Scientist: The target is the ribonuclease VapC: MAPPLIVLDTTVLVDLLRGFDASRQFVDALDRRITCSEVTRVELLQGMRPHERSRTERLLSIVHWVPVDEGIARHAGMLGRRFRQSHSGIGAVDLIVAATALELQAPLATHNVRHFPMFKGLQPPY

The starting design is a 76-residue minibinder: MSFDEEYRRLQGRYSGMSNAEIVAEIRRLIVIAAALKDVIENRAGEVSPETLRRLAKRYMSVDDEIDYLLEELEER

Structure prediction before any mutation:
């Protein structure tokens, strides 16, 4: 039986990297497999400070990474058509993260809740 | 430049690409967008205000290009 998944975006993953207590408590209480889009890996690596390399590598090693394939890209395009014009601030990366969570039928954890109107009632995880 | 002119530019640029080529291009543009976003959000003090404005404009253009390609795939 496959474990249930949860998708985290860059906002949550950066908090974990930086040792923010609330993010650690959130993750410690999860009974779901931590999952991220490969776009989140790219963002984390681009923003990595030199002294964070060891901690970053440890964090990357425990995440289940999902590539951007054609199916996810098509789904992100549909979300963009539906939501981007009526909701300012939604970036293409946000659409890809949303599509990833929807394709996996997984909840999303993010602090950028206004960027994810396709997830009704979404609240920051902490 | 009008929205129709930018759309025609992107259409001309990508009209001959396969779906696999479009996915590869999306992945490439994501790397560029992430690098620009890092400078804008985390290293703004390392560049002049004029450079920061150019990078922000470039980021917006790259983000719009990714969105165009996502919509192109959806229509196919």
């Amino acid at each position: 039986m496959a474990p249930p998944l949860i998708v985290l975006d860059t906002t949550v993953l950066v908090d974990l990297l930086r040792g923010f207590d609330a993010s650690r408590q959130f993750v410690d209480a999860l009974d779901r497999r931590i999952t991220c889009s490969e776009v989140t890996r790219v963002e984390l690596l681009q923003g990595m400070r030199p002294h964070e390399r060891s901690r970053t590598e440890r964090l990357l090693s425990i995440v289940h990474w999902v590539p951007v394939d054609e199916g996810i890209a098509r789904h992100a395009g549909m979300l963009g058509r539906r939501f981007r014009q009526s909701h300012s601030g939604i970036g293409a990366v946000d659409l890809i993260v949303a599509a990833t969570a929807l394709e996996l039928q997984a909840p999303l954890a993010t602090h950028n809740v206004r960027h994810f109107p396709m997830f009704k009632g979404l609240q920051p995880p902490y | 430049m009008s929205f129709d002119e930018e759309y025609r530019r992107l259409q001309g640029r990508y009209s001959g690409m396969s779906n696999a080529e479009i996915v590869a291009e999306i992945r490439r543009l994501i790397v560029i967008a992430a690098a620009l976003k890092d400078v804008i959000e985390n290293r703004a003090g390392e560049v002049s205000p004029e450079t920061l404005r150019r990078l922000a404009k470039r980021y917006m253009s790259v983000d719009d290009e990714i969105d165009y390609l996502l919509e192109e795939l959806e229509e196919r």

What is the site like?

Colleague: It is mostly helical, with hydrophobic target residues such as V39, A92 and I96 among the charged E43, E70, R81 and R84. The binder meets it with helices 2 and 3. All structures and binding effects here are computed, not measured.

Scientist: Each trial edits the best design so far, the incumbent. What happens to binding with V23R+E71Q?

Colleague: It likely drops sharply. In the incumbent, V23 on helix 2 rests against target E70, and E71 on helix 3 skims target G77, G80 and R81. The variant cannot be placed reliably, so the cause is unclear.

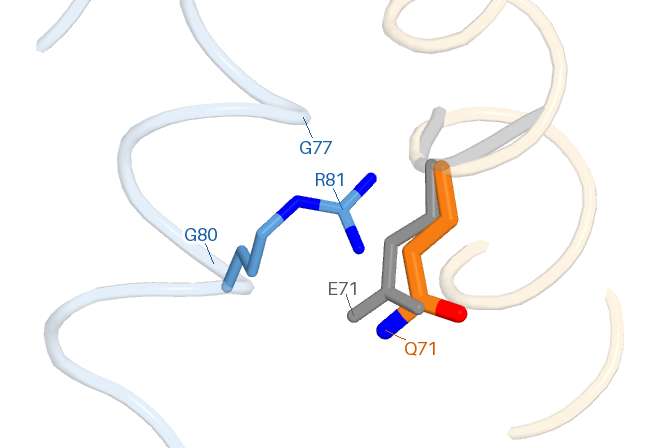
E71Q is overlaid on the incumbent's pose near target G77, G80 and R81, with the old side chain gray, the new orange and the target blue. Here and below, any dashes link polar atoms that lie close in one sampled model; the description keeps to bonds found in a majority of the models.

Scientist: By your best estimate, does I26F+L73D strengthen, weaken or preserve binding?

Colleague: Weakens it greatly, by this estimate. Binder I26, on helix 2, grazes target A73 and I96, while L73, on helix 3, hydrogen-bonds through its backbone to target R74. No dependable pose emerges; added bulk or added charge could be responsible.

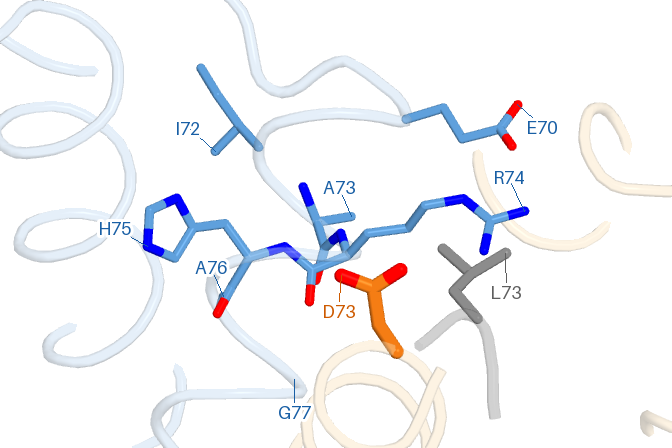
L73D is overlaid on the incumbent's pose near target A73, R74 and G77.

Scientist: Does D64S+E74D reduce affinity?

Colleague: No, predicted affinity increases, making this the incumbent. On helix 3, serine gives up D64's salt bridge to target R84, while the shorter D74 still touches target G77 and M78 and pairs with R81. Binder V23 gains contact with target D69, and E71's backbone bonds to target R81. The helix may sit better, but neither edit is isolated.

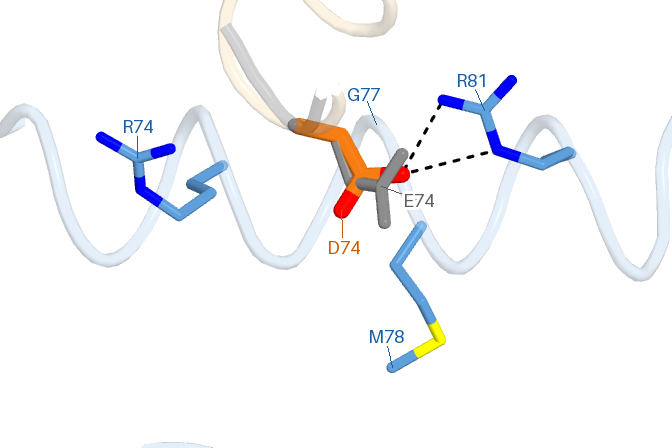
E74D is shown with target R74, G77, M78 and R81.

Scientist: How does I30S+L73D+D74E affect the bound state?

Colleague: It is predicted to be greatly destabilised, with no trustworthy pose. On helix 2, I30 lies against target V39 and I96, a greasy patch that serine probably suits poorly. L73D again accompanies a large loss, though never alone.

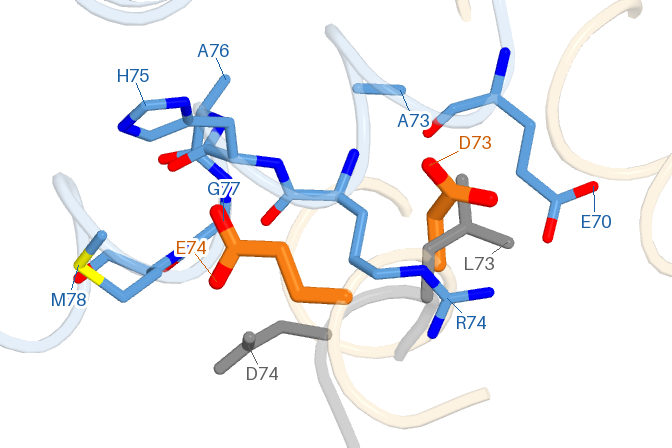
D74E and L73D are overlaid on the incumbent's pose near target R74, G77 and M78.

Scientist: Assess whether N19Q+D74E damages binding.

Colleague: It does; modelled binding suffers badly. On helix 2, N19 hydrogen-bonds to target E70, and the longer glutamine may not fit. The starting design docks with E74, which casts suspicion on N19Q, but the variant's placement is too uncertain to confirm that.

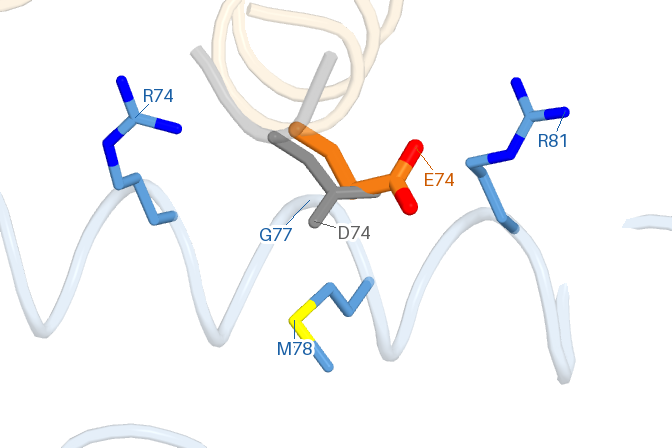
D74E appears beside target G77, M78 and R81.

Scientist: Briefly, what is the expected effect of D4E+D67E?

Colleague: It is expected to enhance binding, and both edits carry forward. Position 4, on helix 1, has no lasting target contact. On helix 3, E67 trades D67's salt bridge with target R84 for contact with target A92 and a hydrogen bond to its backbone, perhaps thanks to its longer reach. Target R84 also loses binder D63 and pairs with E71, whose backbone bond to target R81 disappears.

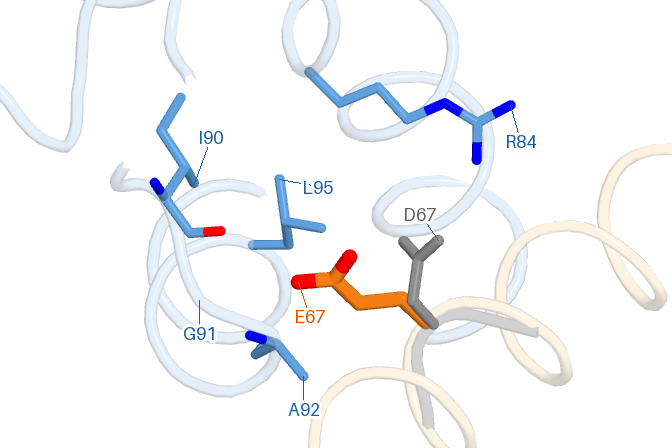
D67E appears with target R84, A92 and L95.

Scientist: What happens to binding with N19G+V23H?

Colleague: It likely falls a long way. Binder H23 touches target D69 and bonds to the backbone of V68, but both edited positions lose target E70. The new contacts apparently cannot compensate, and glycine may also loosen helix 2.

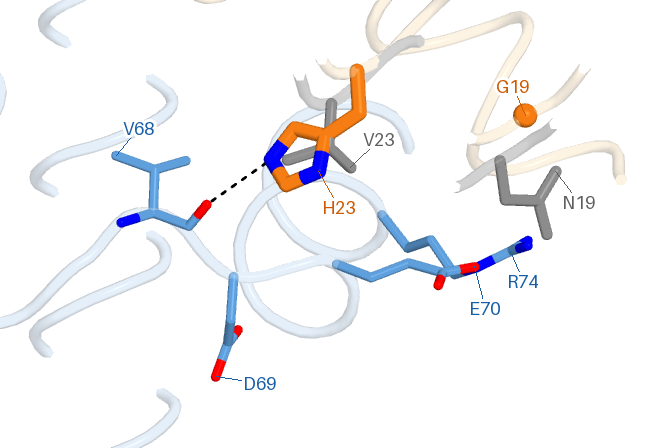
V23H and N19G are shown with target V68, D69 and E70.

Scientist: What is your estimate for R27D+E71Q+R76G?

Colleague: Much weaker predicted binding. In the incumbent, R27 on helix 2 bonds to the backbone of target V68, E71 pairs with target R84, and the terminal R76 brushes target R74. Aspartate cannot donate that hydrogen bond and glutamine lacks the charge, but without a credible pose these are only possible causes.

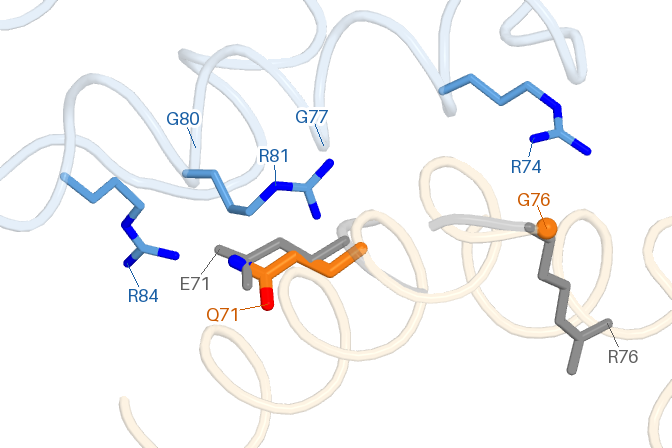
E71Q and R76G appear with target R74, R81 and R84.

Scientist: Does K37E+R43W reduce affinity?

Colleague: Yes, predicted affinity decreases. Both sit on helix 2, where position 43 has no stable target contact either way. K37's salt bridge with target E43 gives way to two neighbouring negative charges, so repulsion is the likely explanation.

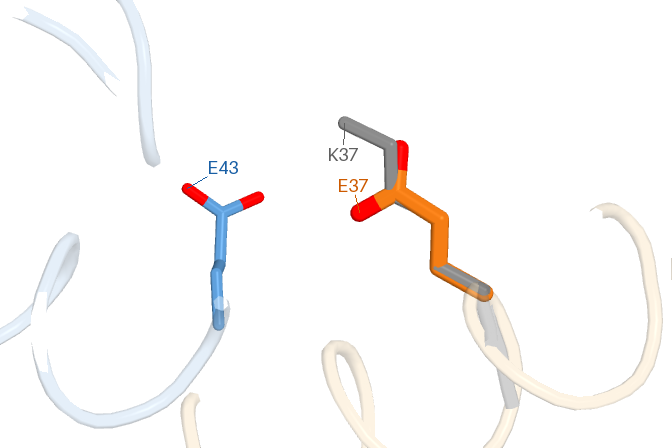
K37E is shown beside target E43.

Scientist: How would you characterise the bound state with I30V+S64N+E67I?

Colleague: It is stabilised in the prediction, and this becomes the incumbent. Binder I67 gives up the hydrogen bond but nestles against target R84, A92 and L95, suggesting that this patch suits a nonpolar side chain. V30 keeps target V39 but loses I96, N64 just reaches target R84, and binder V31 now meets target V42. E71 swaps target R84 for a backbone bond to R81. No single edit can take the credit.

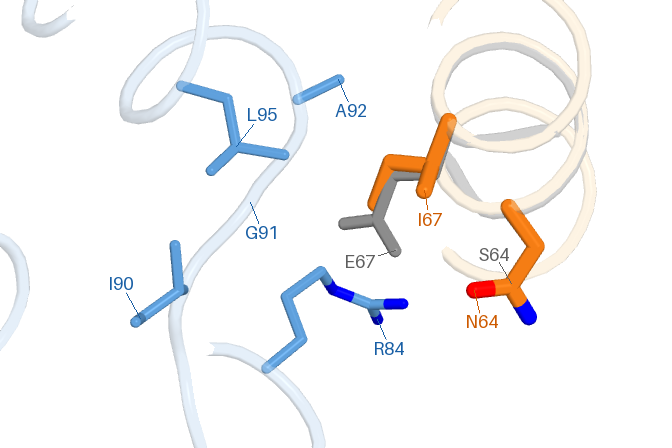
E67I and S64N appear with target R84, A92 and L95.

Scientist: Assess whether V31I+E75Q damages binding.

Colleague: It doesn't; computed binding is about level, so the incumbent stays. On helix 2, I31 touches target V42 as valine does. On helix 3, Q75 loses the salt bridge to target R81, which may be dispensable with binder D74 also pairing there.

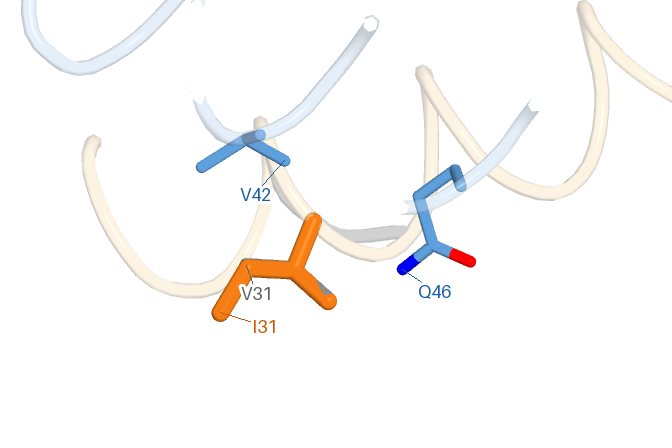
V31I is shown with target V42 and Q46.

Scientist: In short, what should I expect from R27K+A33L?

Colleague: Little predicted effect, so neither is kept. Binder K27 retains the bond to target V68's backbone and leans against that residue. On helix 2, L33 only grazes target V93, where alanine has no consistent contact.

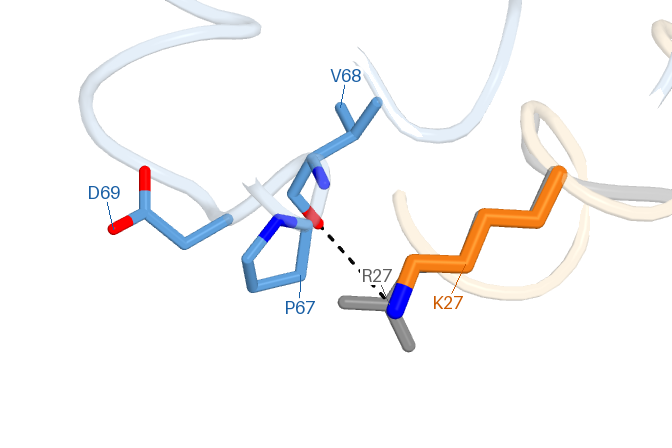
R27K appears beside target P67, V68 and D69.

Scientist: What happens to binding with S2T+A33L+A56K?

Colleague: It likely stays put. Binder positions 2, in a loop, and 56, on helix 3, form no lasting target contacts, and L33 again skims target V93. Extra contacts elsewhere bring no evident benefit.

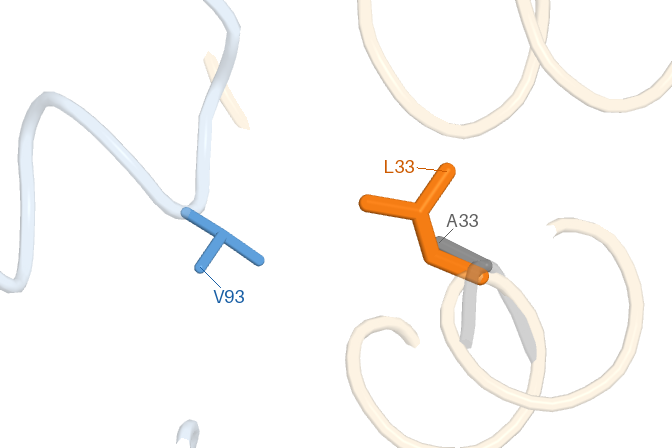
A33L is shown beside target V93.

Scientist: Would Y14V+R27Q strengthen, weaken or preserve binding?

Colleague: Roughly preserve it, by this estimate. Position 14, on helix 1, engages the target in neither form, and Q27 still bonds to target V68's backbone, so a positive charge seems unnecessary there.

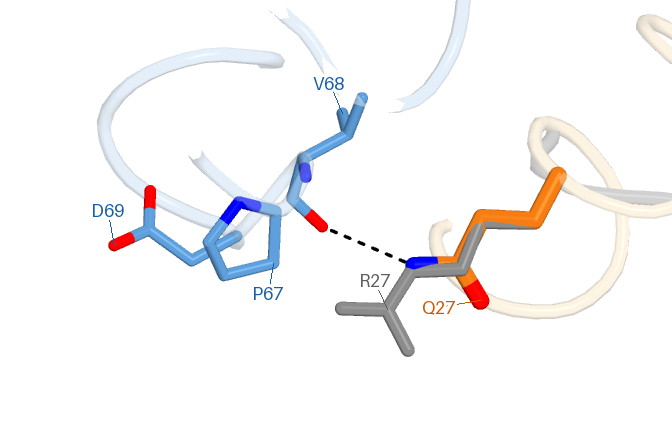
R27Q appears with target P67, V68 and D69.

Scientist: Does R27K+A33L+R53Y reduce affinity?

Colleague: No, predicted affinity seems steady. Binder K27 and L33 behave as before, and position 53, on helix 3, finds no regular target partner as arginine or tyrosine.

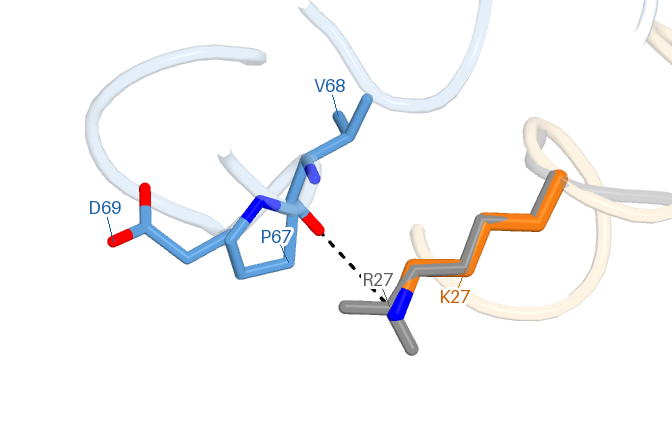
R27K is drawn with target P67, V68 and D69.

Scientist: How does R27L+I67V affect the bound state?

Colleague: It is essentially unaltered, as modelled. Binder L27 replaces the hydrogen bond with simple contact against target V68, and V67 keeps isoleucine's partners. Binder D63 and N64 gain polar links to target R84, which could mask a small loss.

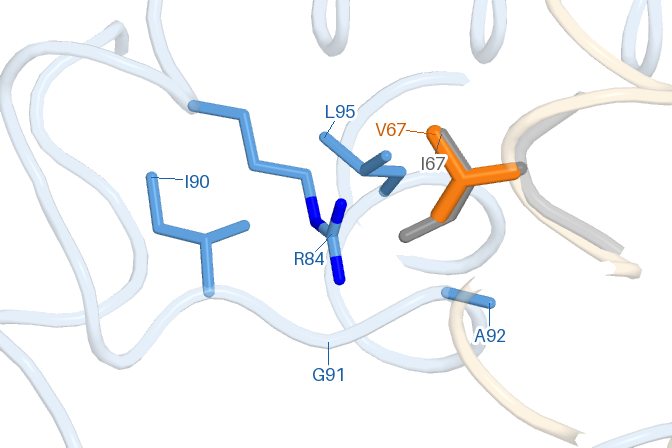
I67V is shown with target R84, A92 and L95.

Scientist: Assess whether D63K+I67A+E71D damages binding.

Colleague: It does; predicted binding suffers severely, and no reliable pose remains. Along the incumbent's helix 3, D63 bonds to target A92's backbone, I67 covers target A92 and L95, and E71 meets target G77 and R81. Lysine might repel target R84 and alanine might leave a gap, but the effects cannot be separated.

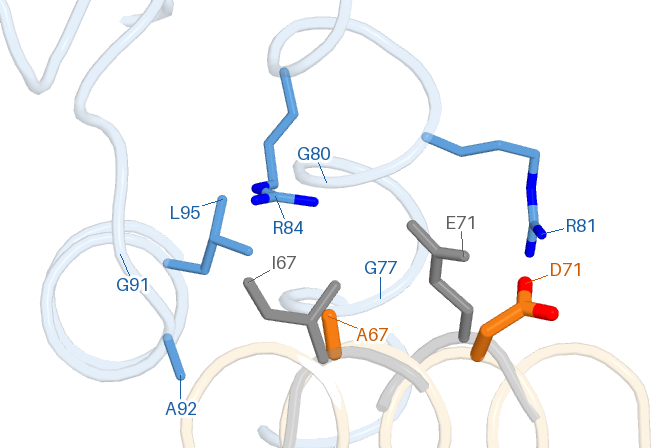
I67A and E71D are overlaid on the incumbent's pose near target R81, R84, A92 and L95.

Scientist: Which design is best overall?

Colleague: The one carrying D4E+I30V+D64N+D67I+E74D, which has a confidently modelled interface and far better predicted binding than the start: MSFEEEYRRLQGRYSGMSNAEIVAEIRRLVVIAAALKDVIENRAGEVSPETLRRLAKRYMSVDNEIIYLLEELDER

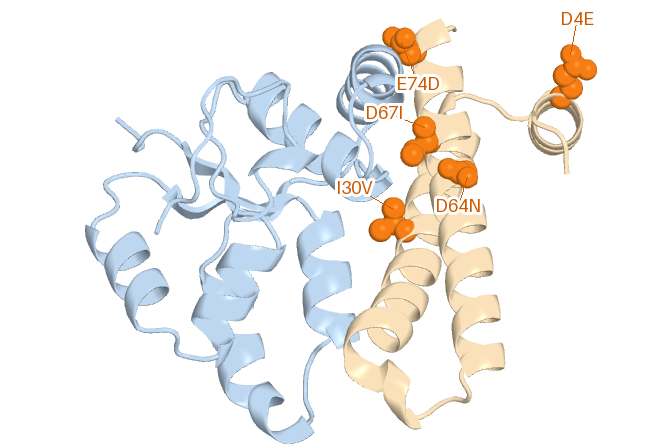
The final complex shows the target in pale blue and the binder in pale orange, with side chains that differ from the start as orange spheres.

Scientist: What does this target want from a binder?

Colleague: On helix 2, the predictions favor N19 and V23 against target E70, nonpolar residues at 30 and 31 against target V39 and V42, and a positive charge at 37 facing target E43. Position 27 accepts arginine, lysine, glutamine or leucine.

On helix 3, they favor a branched hydrophobic residue at 67 against target R84, A92 and L95, and aspartate at 74 beside target R81. The best design also keeps D63 and I66 by target A92, E71 by target G77, and L70 against target A73, A76 and I96, though positions 66 and 70 go untested.

They disfavor acids at binder positions 27, 37 and 73, replacing N19 or V23, serine at 30, lysine at 63, alanine at 67, and glutamine or aspartate at 71. Each of these comes from combined edits, so the individual warnings remain inferences.